# Mutations of a minibinder against a plant enoyl reductase domain protein

A loop tryptophan was the most distinctive residue of the site on the target, an enoyl reductase (ER) domain-containing protein from Mesangiospermae. All structures and effects on binding were computed predictions, not measurements.

Target sequence: MVLENFDSCRESFTTLPGENNQKRMQKAWFNEEHGPPEVLQLGYLPVPSPKENQLLVSVRAAALNPIDFKLRQKPLVSTTFPVVPGCDMAGVVVAKGDGISRFCVGDEVYGNIQDFNAEGNLKQLGVLAEFILVEENLVARKPENLSFEEAASLPVALQTAVEGFKVAGFKKGQTVFIFGGAGGVGTLAVQLAKHFYGASLVTATTSTPKVEFVKGLGADKVVDYRKTKYEKVEEKYDLVYDTIGDSKYSSVVSKDDMLLIDITWPPSNPGAIHSG

Starting binder: GHSVNISDAELEQIIKNALKKADVSEKNAELMAESLVDHVKEKMKNAAEYLGDPDAKFTIDVTKLESDGDTRLVMEIKVVAGSGPAETYILLF

Predicted structure:
Amino acid sequence: MVLENFDSCRESFTTLPGENNQKRMQKAWFNEEHGPPEVLQLGYLPVPSPKENQLLVSVRAAALNPIDFKLRQKPLVSTTFPVVPGCDMAGVVVAKGDGISRFCVGDEVYGNIQDFNAEGNLKQLGVLAEFILVEENLVARKPENLSFEEAASLPVALQTAVEGFKVAGFKKGQTVFIFGGAGGVGTLAVQLAKHFYGASLVTATTSTPKVEFVKGLGADKVVDYRKTKYEKVEEKYDLVYDTIGDSKYSSVVSKDDMLLIDITWPPSNPGAIHSG
Amino acid sequence: GHSVNISDAELEQIIKNALKKADVSEKNAELMAESLVDHVKEKMKNAAEYLGDPDAKFTIDVTKLESDGDTRLVMEIKVVAGSGPAETYILLF
């Protein structure tokens, strides 16, 4: 009950009894219908209370991914409004349910608190709020060497990169061609392929300004897709990892047996494509 | 298998059925299939073009990938030119 050993923050927390003690409100971004960015509103939602296996996390940083704005635009799965966008966050545990065993109040955590799964589980509010509920199994301790902002940028991209290699059955000594080596997933895929999975050849595509950056991540070869036709690539690869999703040349460089494609639901810029 | 020259409506139904086989609810399978049909058709056309067979056949299979308390869907799209080579696209959700 009493948080007397805190400094001015605890005093300001305890000095406003104006509202009924049963509900606390927080600022959050949310939409009450699907639509263009204008449907997002900044407003007030209740601060939720954690159930037995949940953490209440004070969000310090959040990251948005392309799927988050697609979910705002269309009912890709069943949707219960209001929707708070986003699933990538890093923050500090401020309360926990009685069943929590892995974390304590004050722990710094990060994670992907939402995902597309078979059941359309969007019932948790997302990360563009001051406080969120998250189940214990969806978060990990934030590494001490990362800022909250750095940690918030990783969970979706890292999960996608790892799961892609897992689904492909990628093995040490195999070769991989990565479309989009400078993107959020692509940068992690290059590093994982080279430094964790032990690929014997890592080739990645990027635009001209990013060639040296992608080489620095561990790519053995970098194809500047504005200067080189993919049909001129001499090697065929055990795995093609496509982080762009709309590359029509991904099958040109693969061996006959396996193609891995990361999904980016409708192109992020369909107006530009359709204008052509 | 089905021909890559399939209508959008038929392809959408095939995708919906594959999702339902993987225990996606009827409502979510309908919504997801609607959003996927253009993307899947593009991949099949690219595969048929690469294989040099405009009448290539395809199959779609959806399975679950279980990982550390999380479940994701994996869609496998296999396009085959006659009795010849195949191209396999794997989509992660």
């Amino acid at each position: 009950m009493v948080l007397e050993n805190f400094d001015s923050c605890r005093e300001s927390f305890t000095t406003l009894p104006g509202e009924n003690n049963q509900k606390r409100m927080q600022k959050a971004w949310f939409n009450e219908e699907h639509g263009p960015p204008e449907v997002l509103q900044l407003g007030y939602l209740p601060v939720p209370s954690p159930k037995e296996n949940q953490l209440l996390v004070s969000v310090r940083a959040a990251a948005l991914n392309p799927i988050d704005f697609k979910l705002r635009q269309k009912p890709l799965v069943s949707t219960t409004f209001p929707v708070v966008p986003g699933c990538d966050m890093a923050g500090v545990v401020v309360a926990k349910g009685d069943g929590i065993s892995r974390f304590c109040v004050g722990d710094e955590v990060y994670g992907n608190i939402q995902d597309f799964n078979a059941e359309g589980n969007l019932k948790q509010l997302g990360v563009l709020a001051e406080f969120i509920l998250v189940e214990e199994n969806l978060v990990a301790r934030k590494p001490e060497n990362l800022s909250f902002e750095e940690a918030a940028s990783l969970p979706v991209a890292l999960q996608t990169a790892v799961e892609g290699f897992k689904v492909a059955g990628f093995k040490k000594g195999q070769t991989v061609f990565i479309f989009g080596g400078a993107g959020g997933v692509g940068t992690l895929a290059v590093q994982l392929a080279k430094h964790f999975y032990g690929a014997s050849l890592v080739t990645a595509t990027t635009s001209t300004p990013k060639v040296e950056f992608v080489k620095g991540l561990g790519a053995d070869k970098v194809v500047d897709y504005r200067k080189t036709k993919y049909e001129k690539v001499e090697e065929k690869y055990d795995l093609v990892y496509d982080t762009i999703g709309d590359s029509k040349y991904s099958s040109v460089v693969s061996k006959d047996d396996m193609l891995l494609i990361d999904i980016t639901w409708p192109p992020s810029n369909p107006g530009a494509i359709h204008s052509g | 298998g089905h021909s890559v020259n399939i209508s959008d409506a038929e392809l959408e139904q095939i995708i919906k059925n594959a999702l339902k086989k993987a225990d996606v609810s009827e409502k979510n399978a309908e919504l997801m299939a609607e959003s996927l049909v253009d993307h899947v058709k593009e991949k099949m056309k690219n595969a048929a073009e690469y294989l040099g067979d405009p009448d290539a056949k395809f199959t779609i299979d959806v399975t679950k990938l279980e990982s550390d308390g999380d479940t994701r869907l994996v869609m496998e799209i296999k396009v085959v030119a006659g009795s010849g080579p195949a191209e396999t696209y794997i989509l992660l959700f």

The target's Trp265 initially lay against the second helix and final residue of the 93-residue binder, whose strands faced target Glu163 and Val167. Each mutant was made from and compared with the reference, the best design up to that point.

(1) Applied to the starting binder, Ser35Tyr was predicted to be neutral for binding. The serine, in the second helix, only grazed target Leu76 and Trp265, whereas tyrosine rested against Lys74, Leu76 and Pro266. Binder Leu36 lost its contact with target Trp265, which may have offset the added packing. Serine was kept.

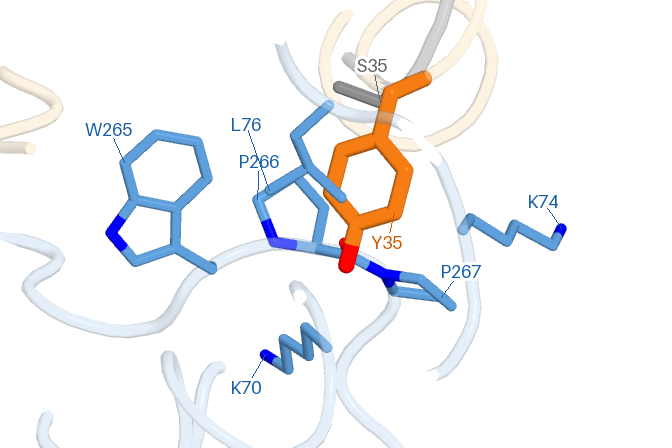
Ser35Tyr near target Lys74, Leu76, Trp265 and Pro266, with the old side chain gray, the new one orange and target residues blue. Here and below, any dashes link polar atoms that lie close in one sampled model; the text goes by what most predictions agree on, which may be fewer bonds.

(2) The mutant combining Lys27Thr, Leu73Met, Ile90Met and Leu92Arg was predicted to bind far worse than the reference and was dropped. It could not be placed reliably on the target. Near the binder's C terminus, Ile90 had touched target Val167 and Leu92 target Glu163. Disturbing that packing was a plausible cause, but no mutation was isolated.

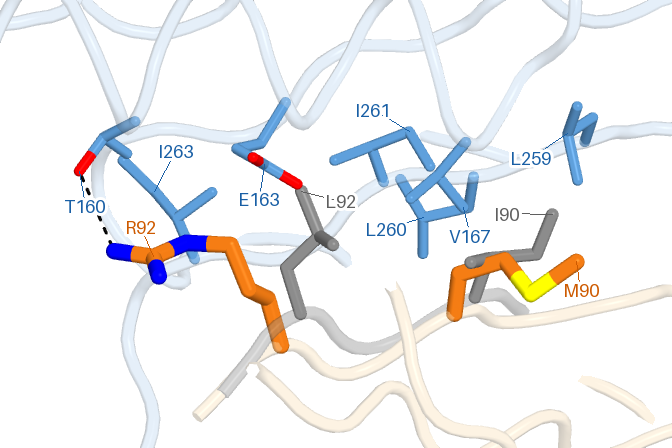
Ile90Met and Leu92Arg near target Glu163, Val167 and Ile261.

(3) For Ser25Asp, Leu36Lys, Glu42Asn and Ile90Thr together, the prediction was much poorer binding, and the reference stood. No dependable binding geometry emerged. Binder Ser25 and Glu42 had lacked steady contacts, whereas Leu36 and Ile90 had covered target Trp265 and Val167, respectively. Putting charged or polar groups against these nonpolar surfaces was the likelier, though unproven, cause.

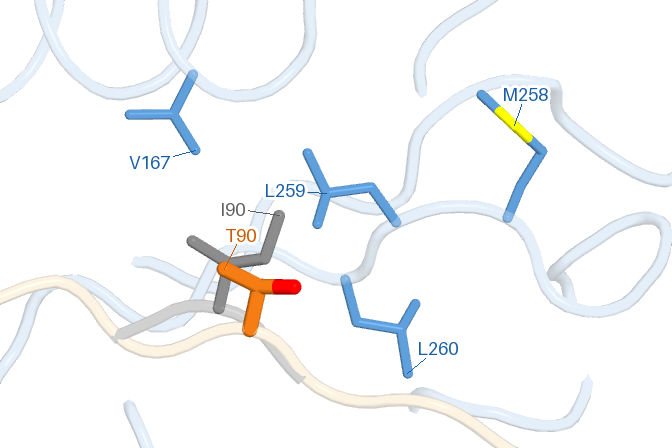
Ile90Thr near target Val167, Leu259 and Leu260.

(4) As a result of Arg72Thr, predicted affinity was lost. The arginine, on the second strand, had lain along target Glu163 and formed a salt bridge with it. Short, uncharged threonine scarcely reached the glutamate, suggesting that the position needed length and positive charge. Arginine was retained.

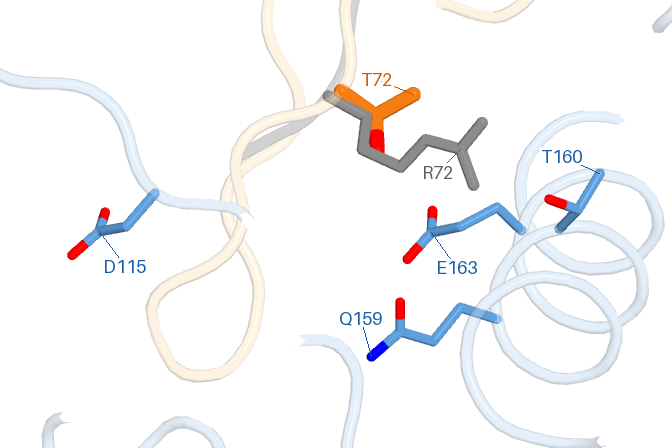
Arg72Thr near target Gln159, Thr160 and Glu163.

(5) The predicted outcome for Tyr50Lys was a gain of affinity. In the second helix, tyrosine had leaned on target Ser251 and Val252. Lysine kept the Ser251 contact and hydrogen-bonded to target Ser254 and the backbone of Lys255. A flexible amine donor apparently suited this polar patch better than a ring. The mutant became the reference.

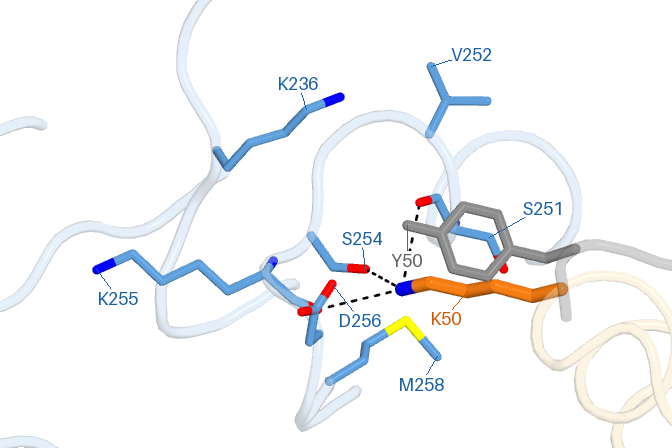
Tyr50Lys near target Ser251, Val252, Ser254 and Lys255.

(6) Applied to this reference, Leu92Thr was predicted to be strongly detrimental to binding. Just beyond the third strand, leucine had nestled against target Glu163, Ile261 and Ile263 while its backbone paired with Asp262. Threonine only brushed Asp262 and Ile263, so the larger nonpolar side chain had probably anchored that pairing. Leucine was kept.

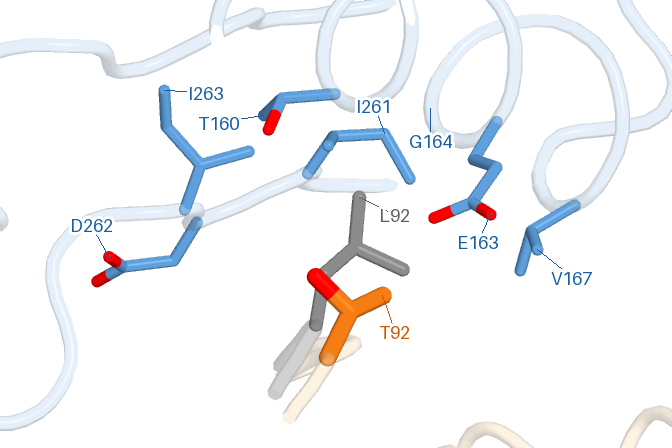
Leu92Thr near target Glu163, Ile261, Asp262 and Ile263.

(7) The mutant carrying Leu73Ile, Glu87Asp, Tyr89Glu and Ile90Trp was compared with the reference, and its modelled binding was far worse. It yielded no reliable complex and was discarded. In the binder's third strand, Glu87 and Tyr89 had contacted target Met258, while Ile90 sat against target Val167, Leu259 and Ile261. A new charge at 89 or excess bulk at 90 might have disrupted this strand's fit, but the effects could not be separated.

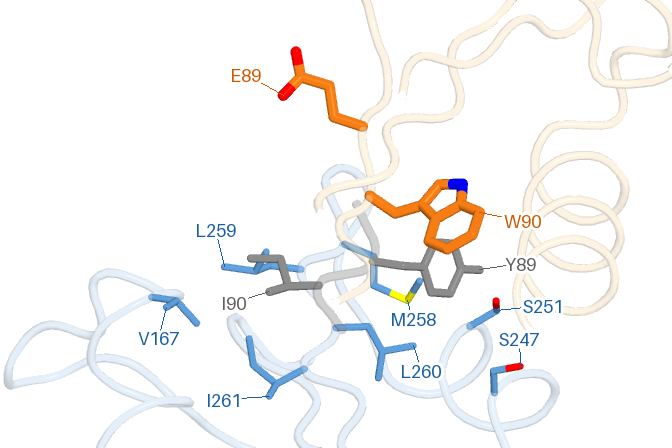
Ile90Trp and Tyr89Glu, laid onto the earlier design's pose, near target Val167, Met258 and Leu260.

(8) For Asp23Gly, Lys43Arg, Asp70Arg and Thr88Ile together, the prediction was improved binding, and all four were carried forward. In the binder's second helix, Arg43 kept lysine's salt bridge to target Asp262 and added one to Asp242. On the second strand, Asp70 had sat near the like-charged target Asp115; arginine instead hydrogen-bonded to the backbone of target Asn112 and touched Leu138 and Gln159. Binder position 23 still lacked steady contacts, and position 88 kept the same partners. Better charge matching was a reasonable inference, although no single mutation could be credited.

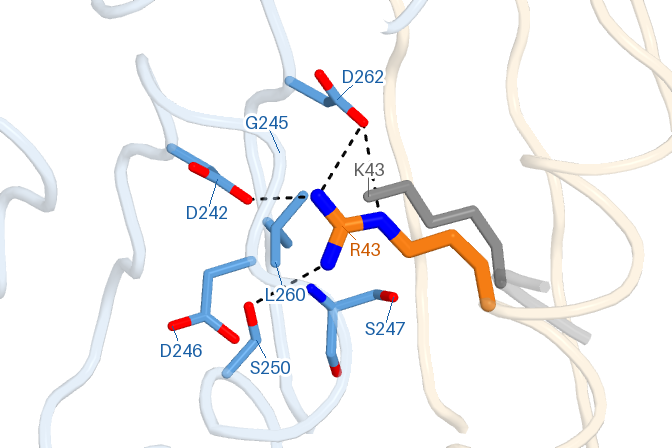
Lys43Arg near target Asp242, Ser247, Ser250 and Asp262.

(9) As a result of Ile90Pro, computed affinity fell. Proline preserved the third strand's packing against target Val167, Leu259 and Ile261 and its backbone bond to Asp262, but lost the one to Leu260. Proline has no amide hydrogen to donate, so weakened strand pairing was the likely cause. Isoleucine stayed.

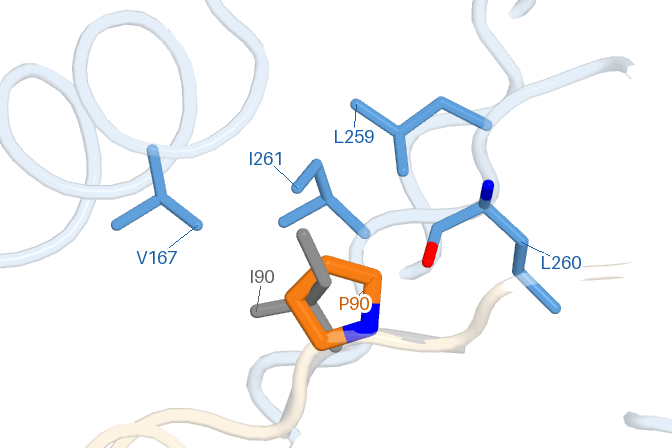
Ile90Pro near target Val167, Leu259, Leu260 and Ile261.

(10) The predicted outcome for Leu91Gln was a large loss of affinity. This third-strand leucine had rested on target Asp262, whereas glutamine met Ile263 and the binder shifted. Hydrogen bonds from binder Ser35 to target Trp265 and from binder Glu42 to target Ser247 disappeared, and new ones elsewhere apparently did not compensate. The reference was unchanged.

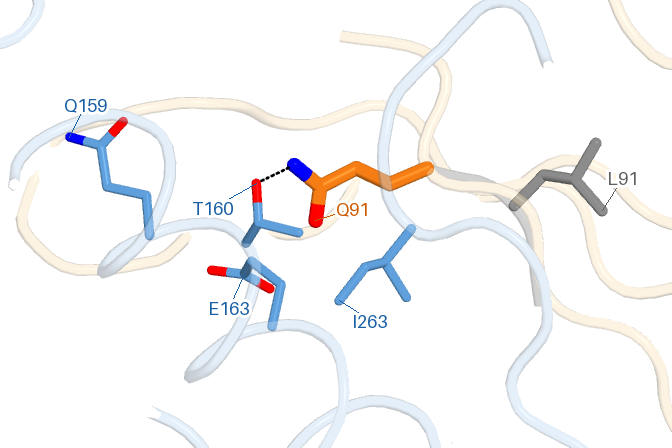
Leu91Gln near target Glu163 and Ile263, with the old binder laid onto the new pose.

(11) Applied to the same reference, Asn28Leu was predicted to be highly detrimental to binding. From the second helix, asparagine had touched target Val77 and hydrogen-bonded to the backbones of Ser78 and Gly120. Leucine lay against target Leu76 and Val77 but could not make those bonds, which seemed to matter more than added nonpolar contact. Asparagine was retained.

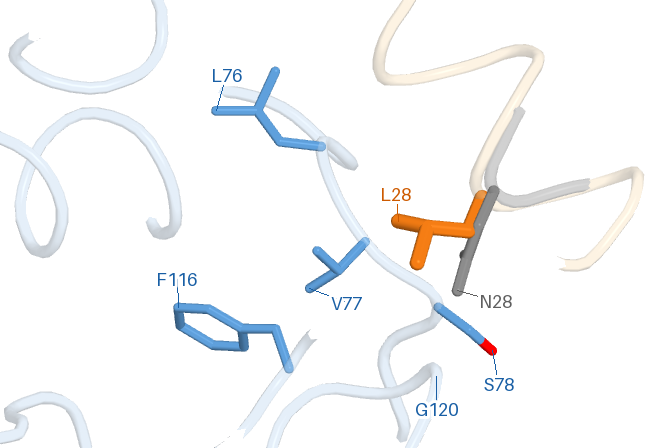
Asn28Leu near target Leu76, Val77, Ser78 and Gly120.

(12) The Gly84Lys mutant was compared with the reference, and its modelled binding was far better. The loop glycine had no steady partner, and lysine only grazed target Asp257, too little to explain the gain. Elsewhere, binder Met32 regained target Val77, and binder Ser35 added packing and a backbone hydrogen bond with target Trp265, suggesting an indirect effect on how the binder sat. This became the reference.

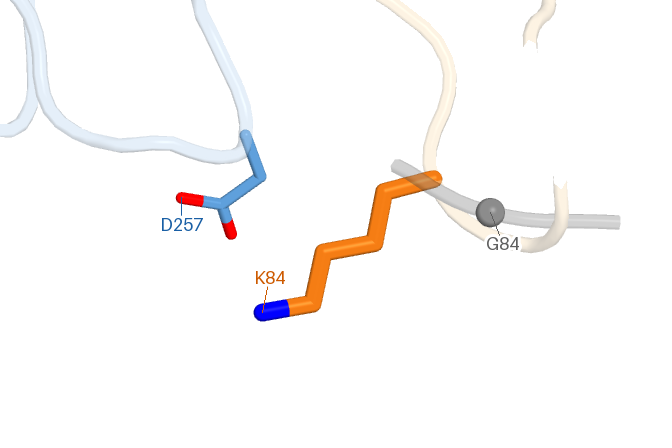
Gly84Lys near target Asp257, with the old binder laid onto the new pose.

(13) For Val24Glu, the prediction was much poorer binding. The loop valine had shared a backbone hydrogen bond with target Ala118, while glutamate made no lasting contact. The new charge may have displaced the loop, perhaps through repulsion from target Glu119. Valine was kept.

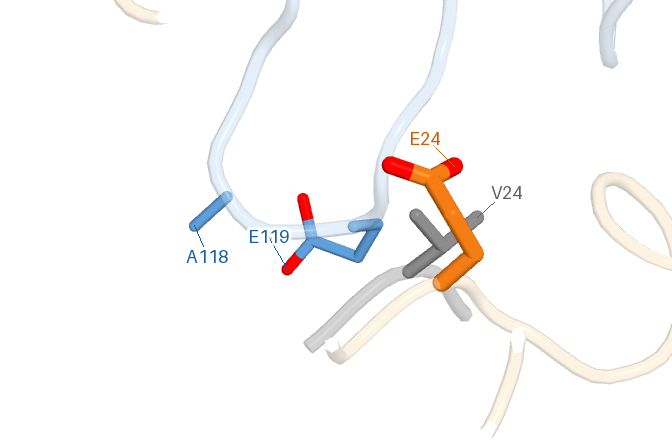
Val24Glu near target Ala118 and Glu119.

(14) As a result of Arg70Met, predicted affinity was neither gained nor lost. Methionine still touched target Asn112 but gave up arginine's hydrogen bonds to the Asn112 and Gln114 backbones and its packing with Leu138 and Gln159. These therefore appeared dispensable, and any contribution from this position in mutant 8 may have come from removing aspartate. Arginine remained.

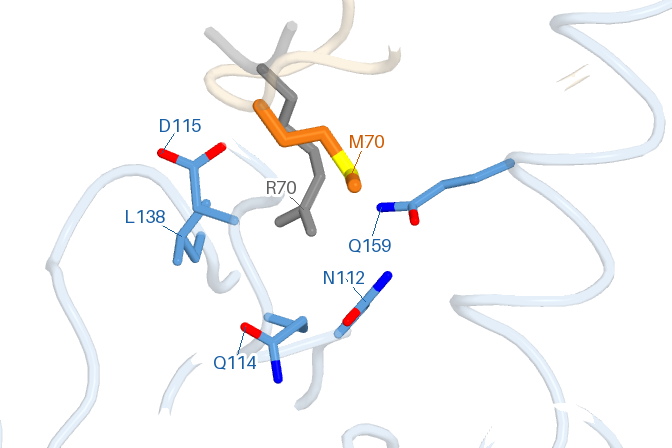
Arg70Met near target Asn112, Gln114, Leu138 and Gln159.

(15) The predicted outcome for Phe93Val was essentially no change in affinity. The binder's terminal phenylalanine had contacted a hydrophobic cluster of target Ile67, Val77, Phe116 and Trp265. Valine reached only Ile67 and Phe116, suggesting that the full ring was not required. The reference kept phenylalanine.

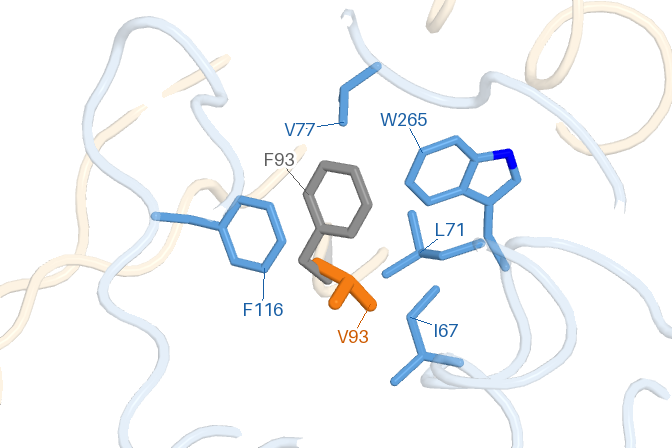
Phe93Val near target Ile67, Val77, Phe116 and Trp265.

(16) Applied to the same reference, Phe93Ile was predicted to be strongly detrimental to binding and was not adopted. Isoleucine touched only target Trp265, losing the Ile67 and Phe116 contacts common to phenylalanine and valine. Binder Lys50 also lost its hydrogen bond to the backbone of target Ser251. These losses may have mattered, but the contacts did not explain why isoleucine and valine settled so differently.

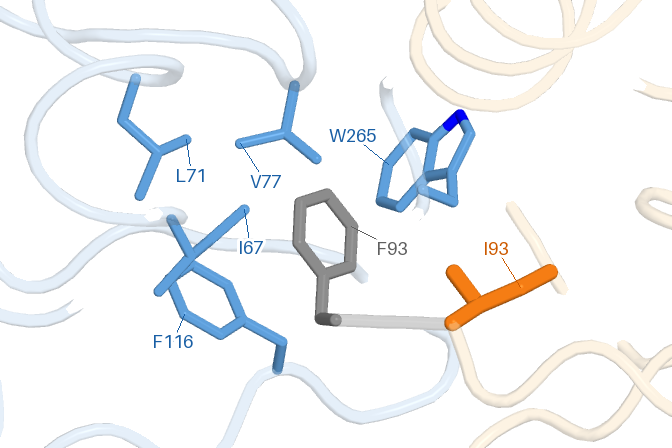
Phe93Ile near target Ile67, Val77, Phe116 and Trp265.

The best design overall was mutant 12, predicted to bind far better than the start. It carried Asp23Gly, Lys43Arg, Tyr50Lys, Asp70Arg, Gly84Lys and Thr88Ile.

Final binder: GHSVNISDAELEQIIKNALKKAGVSEKNAELMAESLVDHVKERMKNAAEKLGDPDAKFTIDVTKLESDGRTRLVMEIKVVAGSKPAEIYILLF

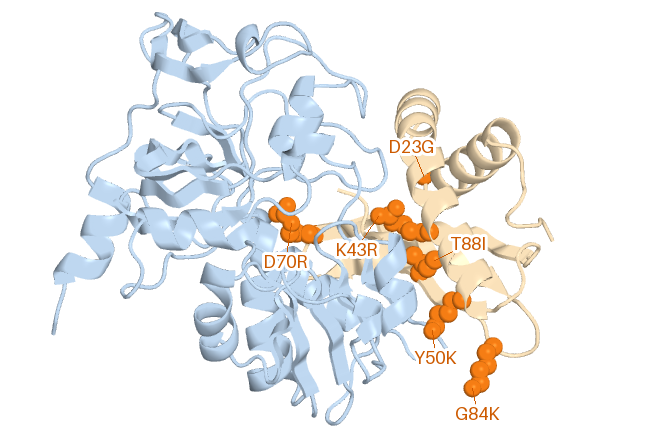
The final complex, with the target pale blue, the binder pale orange and side chains that differ from the start as orange spheres.

Its interface was modelled confidently, with the third strand shifted by one residue relative to earlier references. Binder Tyr89 now occupied Ile90's former place against target Val167, Leu259 and Ile261. Binder Leu91 met target Glu163 and Ile263, and binder Leu92 lay on target Trp265.

Overall, the predictions favored a binder strand paired with the target backbone from Met258 to Asp262, with hydrophobic side chains at binder positions 89 to 92, and a helix covering target Trp265 through positions 32, 35, 36 and 39. Around this core they favored valine at 24, a hydrogen-bonding amide at 28, arginine at 72 opposite target Glu163, and lysines at 50 and 84. Arginines at 43 and 70 were supported only within a group, and methionine served as well at 70. Position 35 tolerated tyrosine, and 93 accepted phenylalanine or valine, both of which reached target Ile67 and Phe116. The predictions disfavored proline in the pairing strand, polar residues at 91 or 92, glutamate at 24, leucine at 28, threonine at 72 and isoleucine at 93.